A lone cysteine sits among phenylalanines on a strand of the target, a DUF1080 domain-containing protein, here paired with a nanobody binder. All structures and binding outcomes are computed predictions, not measurements.

Target sequence: MEQQRVFGDFHTILSEGKVWKIGGFPLPDGSFWEYREPDAVVIVRNGILYVRAPLSRQHNQIQILDNAKHMYYSVEEVEVPESGEVTFELQIRARTQGTVPGDLYDGYVSLNLLDFSTGAALDFFASNDKYASVYAVLPFPGVQVPESDKTRFFCIFKEEDTHFKPQEFNTYTITYNRSEDEAVFYVNGQEVRRENNIPIKFNKFTIALGIMTEKDLTPQGSVSVHGQTVIAEYSPVTVTIKE

Starting nanobody: QVQLVESGGGLVQAGGSLRLSCAVSGRTISRYSVGWFRQAPGKEREFVAGIFRGGSKTYVADSAKGRFTISRDNAKNSVYLQMDSLKPEDTALYYCAAIGGFFANSEVLEKYFDYWGQGTQVTVSS

A model of the two together, with the target as the first chain:
Amino acid sequence: MEQQRVFGDFHTILSEGKVWKIGGFPLPDGSFWEYREPDAVVIVRNGILYVRAPLSRQHNQIQILDNAKHMYYSVEEVEVPESGEVTFELQIRARTQGTVPGDLYDGYVSLNLLDFSTGAALDFFASNDKYASVYAVLPFPGVQVPESDKTRFFCIFKEEDTHFKPQEFNTYTITYNRSEDEAVFYVNGQEVRRENNIPIKFNKFTIALGIMTEKDLTPQGSVSVHGQTVIAEYSPVTVTIKE
Amino acid sequence: QVQLVESGGGLVQAGGSLRLSCAVSGRTISRYSVGWFRQAPGKEREFVAGIFRGGSKTYVADSAKGRFTISRDNAKNSVYLQMDSLKPEDTALYYCAAIGGFFANSEVLEKYFDYWGQGTQVTVSS
């Protein structure tokens, strides 16, 4: 049996946040750190989410990496079937201005499929000239890790430019099969990565769309932001569940 | 295509020192986390030490803590493992491996590394 859902309605970002909401996390003092760049321009036209974000916000003591972020999360989660597969597909156009040439992590547009209960993530990152597929298990708030399991958290990037049309819309597809412990990544219909024997199963996905940087923390503070701009355009996300 | 070539292995007396080098070609090393693994005869390959892609964090396995130091030289596109106070149980084939990501914990598993060198033999005599 096949079911399909479309996560669109990006205009709700600009009003009530019914389908999409600003991403973020609670701080120890009870306030909420929003993934929001103060000068971002957000436009919704013809079903496309356009975000142009000049990066300026300091964040180096807030997170485990030096990450600028402007991110939206789906309000509803996608439940993963016990058997069969779930497929996420959308078109993304990624452009950057003032980024270090060849350095994807100096500013990128992302698709993120997140399981906040386990810390597991499947992502695509894209910039002017390349993309990366990502499999990660991250220390999200509330993820319990036994003291004996010091190796649980990781983030694995594979940078590529194959089948990629720089600065144009490309189609990004991620398929996950829980019973087979398998995730497959496609760009413009071509398989670019396959992860087998995934040690942490996904139970559900939050879809996150947004703009990020990613650098190491340094004693000199936040170095990931230096006046660059990242420009993201997203189609709606089509989710197909085939049992 | 990232290519890794280890060097610096050899025969050394217990209590001695060696410095292993991992020369990286094809891509700049600054975009990779690099780890050293070792495999003694009849044993599984194990993590020894790693350096985060930005160079700000290092990780050393408990068996080598205080004795081994990992470092990088971006100008030479190389990673080094300084091994001091060597013991006979350090005898192994030492591999350099690389990944375009990071680990948030002090210990890493080899299955996550995509690029491997051929290995360099270290033999510690008593």
């Amino acid at each position: 049996m096949e079911q399909q859902r479309v996560f669109g309605d990006f205009h709700t970002i600009l009003s009530e946040g019914k389908v999409w909401k600003i991403g973020g996390f609670p701080l120890p003092d009870g306030s909420f750190w929003e993934y929001r760049e103060p000068d971002a321009v957000v436009i919704v036209r013809n079903g496309i989410l356009y975000v142009r974000a000049p990066l300026s916000r300091q964040h180096n003591q807030i997170q485990i990496l030096d990450n600028a972020k402007h991110m939206y999360y789906s309000v509803e989660e996608v439940e993963v079937p016990e058997s069969g597969e779930v497929t996420f597909e959308l078109q993304i156009r990624a452009r950057t201005q003032g980024t270090v040439p060849g350095d994807l992590y100096d500013g990128y547009v992302s698709l993120n499929l997140l399981d906040f209960s386990t810390g597991a993530a499947l992502d695509f990152f894209a910039s002017n000239d390349k993309y990366a597929s990502v499999y990660a298990v991250l220390p999200f708030p509330g993820v319990q890790v036994p003291e004996s399991d010091k190796t649980r958290f990781f983030c694995i990037f594979k940078e590529e430019d194959t089948h990629f049309k720089p600065q144009e819309f490309n189609t990004y597809t991620i398929t996950y099969n829980r019973s087979e412990d398998e995730a497959v990544f496609y760009v413009n219909g071509q398989e670019v990565r396959r992860e087998n024997n995934i040690p942490i199963k996904f139970n559900k996905f939050t879809i996150a769309l947004g703009i990020m940087t990613e650098k190491d923390l340094t004693p000199q503070g936040s170095v990931s932001v230096h006046g660059q701009t990242v420009i993201a355009e997203y189609s709606p996300v089509t989710v197909t569940i085939k049992e | 295509q990232v290519q890794l070539v280890e060097s610096g292995g050899g025969l050394v007396q217990a209590g001695g020192s060696l410095r292993l080098s991992c020369a990286v070609s094809g891509r700049t090393i600054s975009r990779y986390s690099v780890g050293w693994f070792r495999q003694a005869p009849g044993k599984e390959r194990e993590f020894v030490a790693g350096i985060f892609r930005g160079g700000s964090k290092t990780y050393v396995a408990d068996s080598a803590k205080g004795r081994f130091t990992i470092s990088r030289d971006n100008a030479k596109n190389s990673v080094y493992l300084q091994m001091d106070s060597l013991k006979p149980e350090d005898t192994a084939l030492y591999y350099c491996a690389a990944i375009g990501g990071f680990f948030a914990n002090s210990e890493v598993l080899e299955k996550y590394f995509d690029y491997w060198g051929q290995g360099t033999q270290v033999t510690v005599s008593s």

Numbering is sequential along each chain, without an antibody scheme. Mutations always belong to the binder, and each step is compared with the parent sequence, the best design so far. Initially, CDR3 hydrogen-bonds backbone to backbone with target F153, C155 and F157, while CDR2 meets target E214 and D216.

## Step 1: F102Y

Problem: Suppose F102Y is introduced into CDR3. What happens to binding?

Solution: Predicted binding improves, and Y102 is kept. The contacts do not explain why: F102 packs against and hydrogen-bonds to target C155, whereas tyrosine only grazes that strand. Binder G54 also loses its bond to target D216.

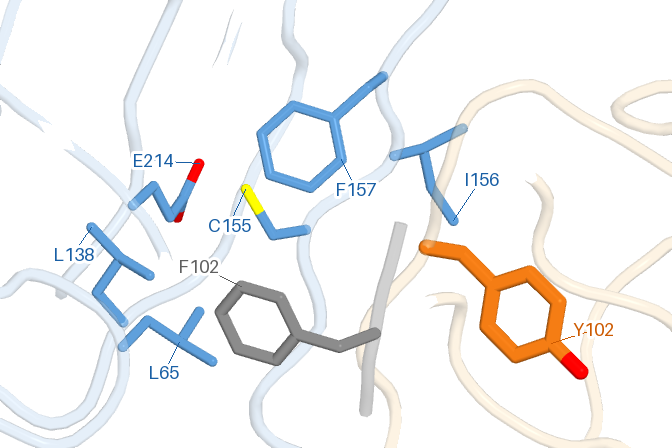
F102Y near target C155 and F157, with the old side chain gray, the new one orange and target residues blue. Only one of the repeated predictions is pictured each time, with dashes for its possible hydrogen bonds; the description keeps to bonds found in a majority of the models.

## Step 2: G101P, S106K

Problem: How do G101P and S106K in CDR3 compare with the parent sequence?

Solution: They are predicted to perform far worse, yielding no reliable pose. Originally, G101 brushes target C155–F157 and S106 brushes K150–R152. Proline may distort the backbone pairing, or lysine may be repelled by that basic loop.

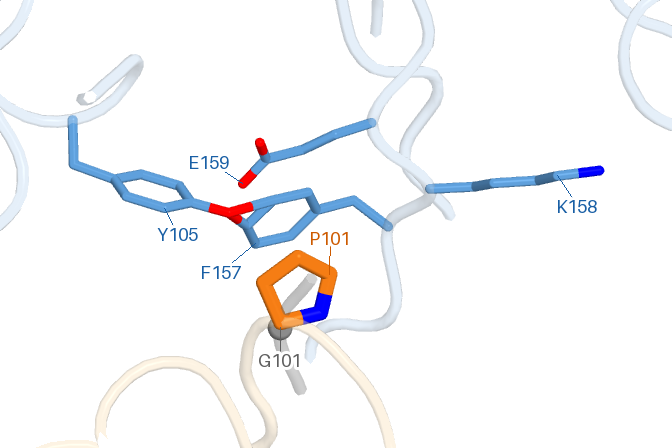
G101P with target F157, K158 and E159.

## Step 3: G100Q, A104F

Problem: Are G100Q and A104F in CDR3 a good idea?

Solution: Yes, predicted affinity rises, and both are kept. Glycine makes little contact in the parent sequence, but Q100 bonds to the target F157 backbone and packs against F157 and E159. F104 turns alanine's light touch into packing with target I64, P139, F153 and F154, plus a backbone bond to F153. Either larger side chain may help by filling space.

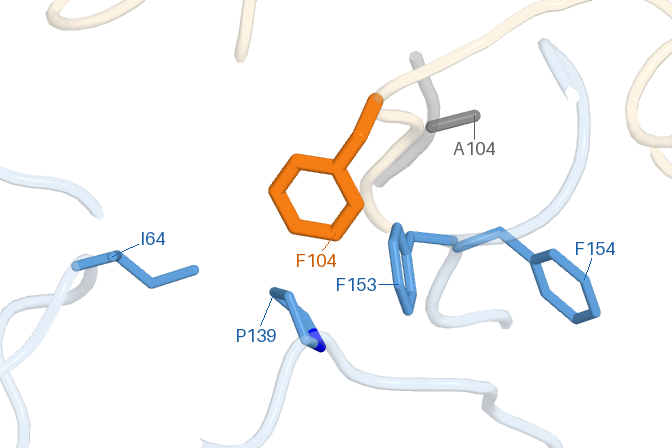
A104F with target I64, P139, F153 and F154.

## Step 4: S56T, Y102L, S106N

Problem: How does a variant with S56T in CDR2 and Y102L and S106N in CDR3 fare?

Solution: It fares worse in the prediction and is dropped. L102 retains the backbone bond to target C155 and packing on F157, but loses the ring's packing on L65 and C155. Both serines' faint contacts vanish too. Reduced packing is a plausible cause.

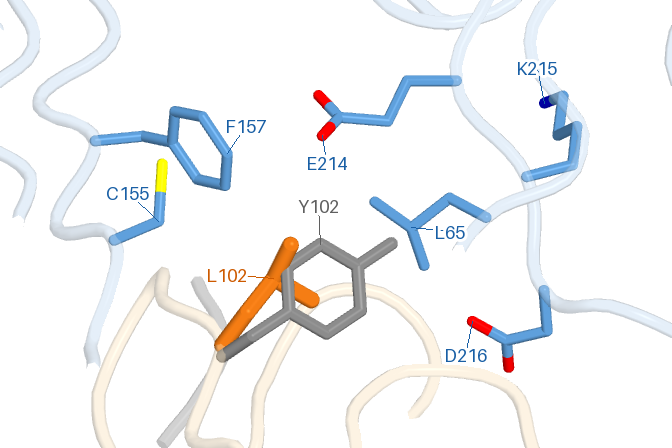
Y102L with target L65, C155 and F157.

## Step 5: R31Y, G54R, I99F

Problem: Would R31Y in CDR1, G54R in CDR2 and I99F in CDR3 compromise the binder's hold?

Solution: No, the modelled hold tightens, and all three are kept. Y31 packs against target D103 and removes a positive charge near K130, although binder R27 now approaches that lysine. R54 trades glycine's backbone bond to target D216 for glancing contacts, while F99, like isoleucine, rests on I156. Binder Y112 gains a hydrogen bond to target E195. No single mutation can be credited.

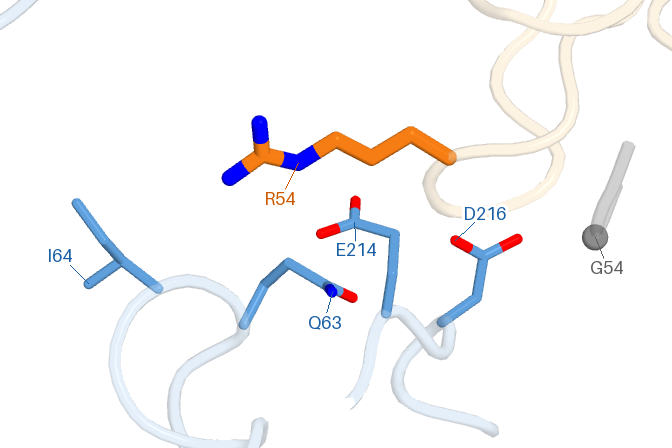
G54R near target E214 and D216, with the old binder overlaid on the new pose.

## Step 6: S30N, G55Y

Problem: What happens if CDR1 takes S30N and CDR2 takes G55Y?

Solution: Predicted binding changes little, so the parent sequence stays. Position 30 makes no lasting contact either way. Y55 replaces glycine's backbone bond to target D216 with packing on Q63, possibly an even exchange.

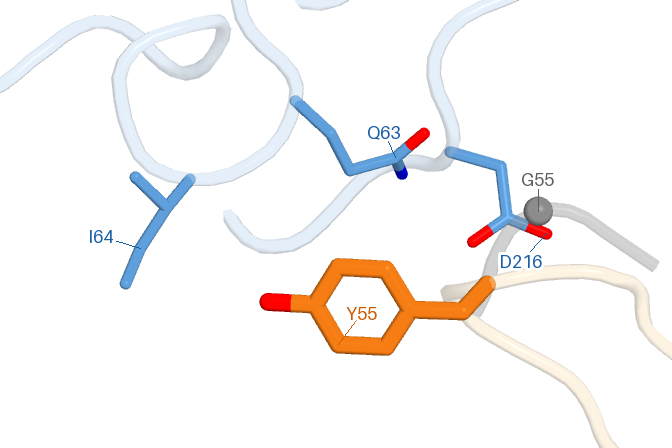
G55Y with target Q63, I64 and D216.

## Step 7: G55Y, D114E

Problem: How does G55Y, combined with D114E in CDR3, compare with the parent sequence?

Solution: It is predicted to roughly match it and is not kept. Y55 now leans on target L217 instead of bonding to D216. E114 loses aspartate's salt bridge to target K158, suggesting that this bridge is dispensable.

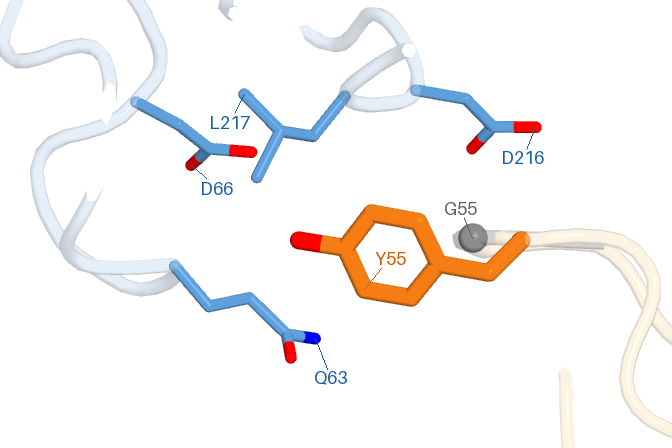
G55Y with target D216 and L217.

## Step 8: S56N, Y102R, L109Q

Problem: Are S56N in CDR2 and Y102R and L109Q in CDR3 a good idea?

Solution: No, predicted binding drops sharply. R102 forms salt bridges with target E214 and D216, but gives up tyrosine's packing on C155 and F157. Q109 loses leucine's contact with target F154, and N56 loses a faint one with D216. The new charge pairs apparently cannot replace the hydrophobic packing.

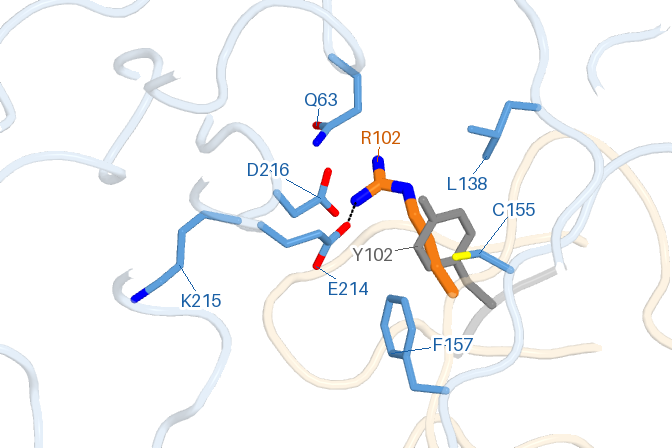
Y102R with target C155, F157, E214 and D216.

## Step 9: Y31R, K111L

Problem: How does the binder fare with Y31R in CDR1 and K111L in CDR3?

Solution: It is predicted to fare far worse. R31 exchanges packing on target D103 for a salt bridge to E159 and a bond to the G102 backbone, but again lies near positive K130. L111 touches target N197 yet cannot replace lysine's hydrogen bonds to the N196 and N197 backbone. Repulsion or lost bonds could each contribute.

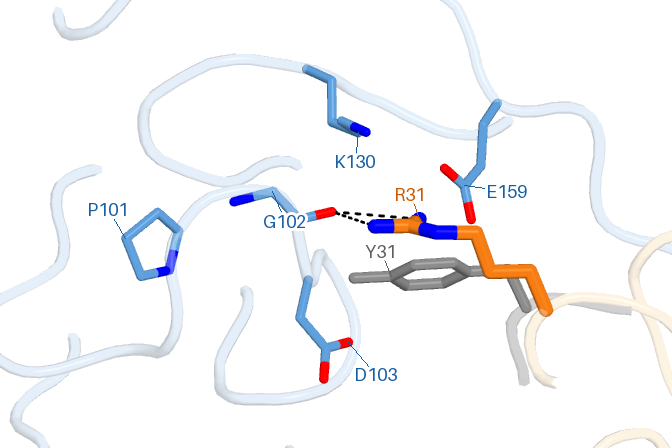
Y31R with target G102, D103, K130 and E159.

## Step 10: G101P, E107D

Problem: Would G101P and E107D in CDR3 compromise the hold?

Solution: Yes, severely, according to the prediction, and no dependable pose emerges. In the parent sequence, G101 skims target C155–F157 and E107 skims K150 and T151. Proline, shared with step 2, is the likelier cause, since it stiffens the backbone and lacks an amide hydrogen.

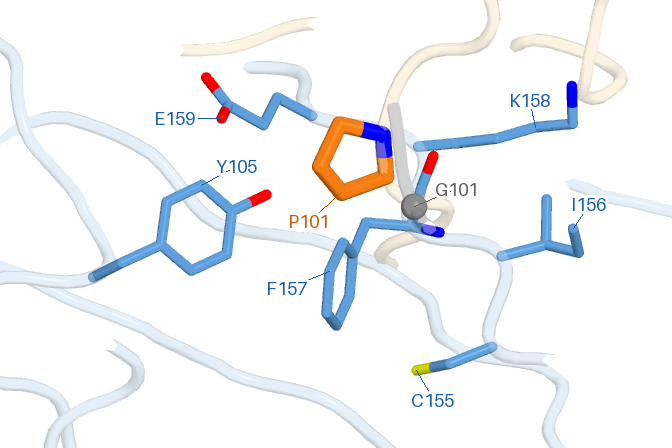
G101P near target C155, I156 and F157, with the variant overlaid on the earlier pose.

## Step 11: Y102W, F104L

Problem: Suppose CDR3 receives Y102W and F104L. What happens to binding?

Solution: Predicted binding holds about steady, and neither is kept. L104 bonds to the target F153 backbone but loses phenylalanine's packing on L138, F153 and F154. W102 covers those same residues while giving up tyrosine's contacts with F157 and E214. One ring may be compensating for the other.

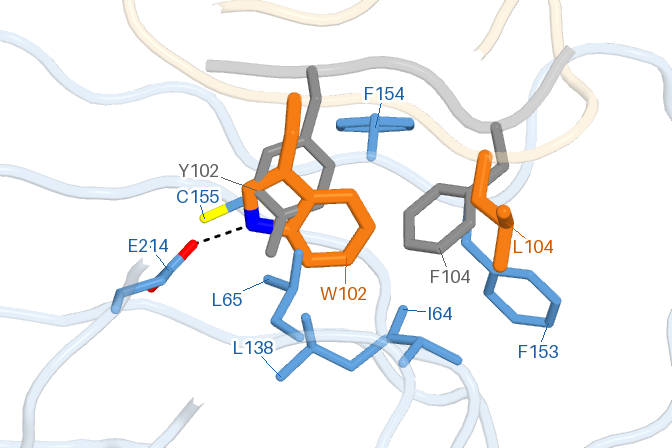
Y102W and F104L with target L138, F153, F154 and C155.

## Step 12: G55Q, E107N

Problem: How do G55Q in CDR2 and E107N in CDR3 compare with the parent sequence?

Solution: They are predicted to outperform it, and both are kept. Where glutamate makes only slight contact, N107 hydrogen-bonds to target R152 and the K150 backbone, and packs against R152. Q55 loses glycine's bond to target D216, but binder R54 gains a backbone bond and salt bridge there. Either region could account for the gain.

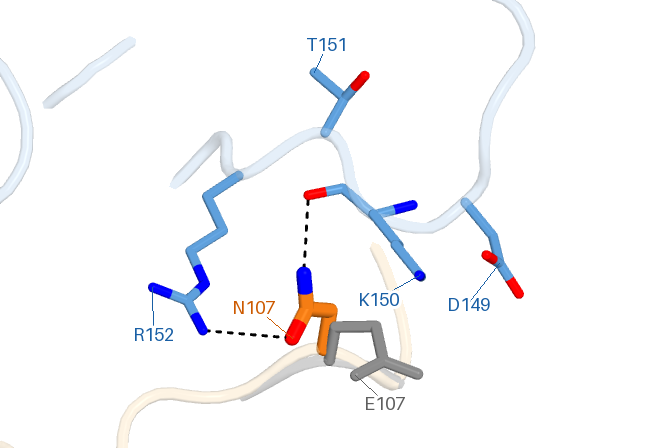
E107N with target K150, T151 and R152.

## Step 13: R54N, F99Q

Problem: Are R54N in CDR2 and F99Q in CDR3 a good idea?

Solution: No, predicted affinity falls steeply. R54 forms salt bridges with target E214 and D216 and packs along L65 and K215, whereas the shorter, neutral N54 merely rests on D216. Polar Q99 loses most of phenylalanine's contact with target I156. Both losses may matter.

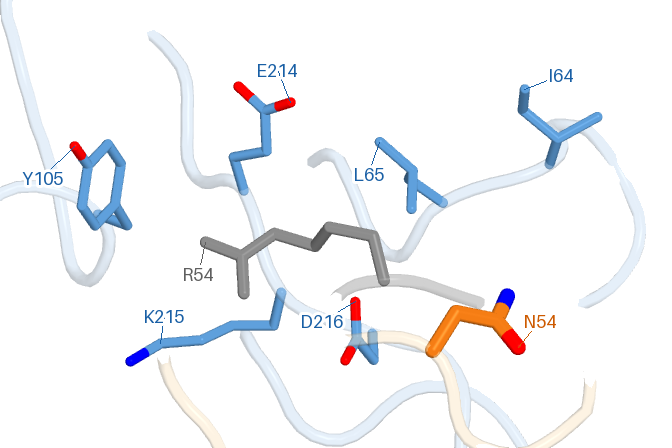
R54N with target L65, E214, K215 and D216.

## Step 14: G101Y, F103Y, Y112I

Problem: How does the binder fare with G101Y, F103Y and Y112I in CDR3?

Solution: It is predicted to fare far worse, with no trustworthy pose. In the parent sequence, G101 lies beside target C155–F157, F103 packs on F154, and Y112 contacts Y135 and I156 while bonding to E195. Crowding at 101 or losing the ring at 112 could be responsible.

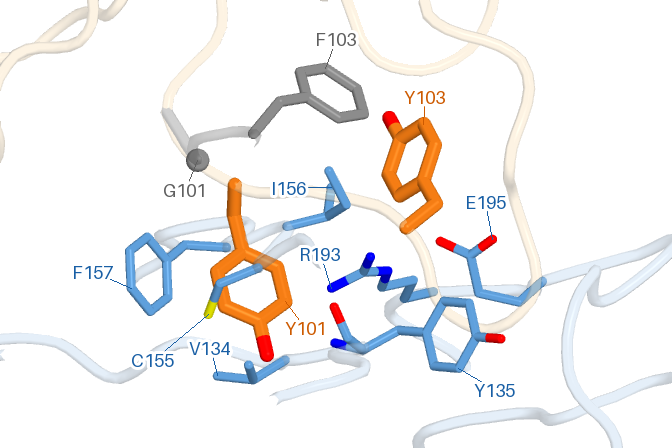
G101Y and F103Y near target C155, I156 and F157, with the variant overlaid on the earlier pose.

## What the predictions favor

The best design comes from step 12 and carries R31Y, G54R, G55Q, I99F, G100Q, F102Y, A104F and E107N. Its interface is confidently modelled, and its predicted binding is far better than the starting nanobody's.

Final sequence: QVQLVESGGGLVQAGGSLRLSCAVSGRTISYYSVGWFRQAPGKEREFVAGIFRRQSKTYVADSAKGRFTISRDNAKNSVYLQMDSLKPEDTALYYCAAFQGYFFNSNVLEKYFDYWGQGTQVTVSS

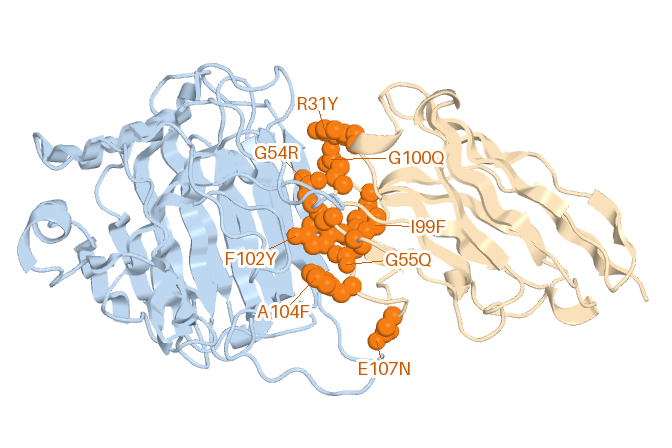
The final complex, with the target pale blue, the binder pale orange and side chains that differ from the start as orange spheres.

The predictions favor a CDR3 that pairs with the backbone of target F153–F157 and covers its hydrophobic side chains, using aromatics at binder 99, 102, 103, 104 and 112 and leucine at 109. Around this core, they favor binder R54 against acidic target E214 and D216, Q100 against F157 and E159, N107 at the K150–R152 loop, and K111 at the N196 and N197 backbone. Binder positions 30, 55 and 114 appear more tolerant.

They argue against replacing binder G101 with proline or a bulky residue, restoring arginine at 31, or trading hydrophobic packing for polar groups. Apart from F102Y, every mutation is tested in combination, so these individual preferences remain inferences.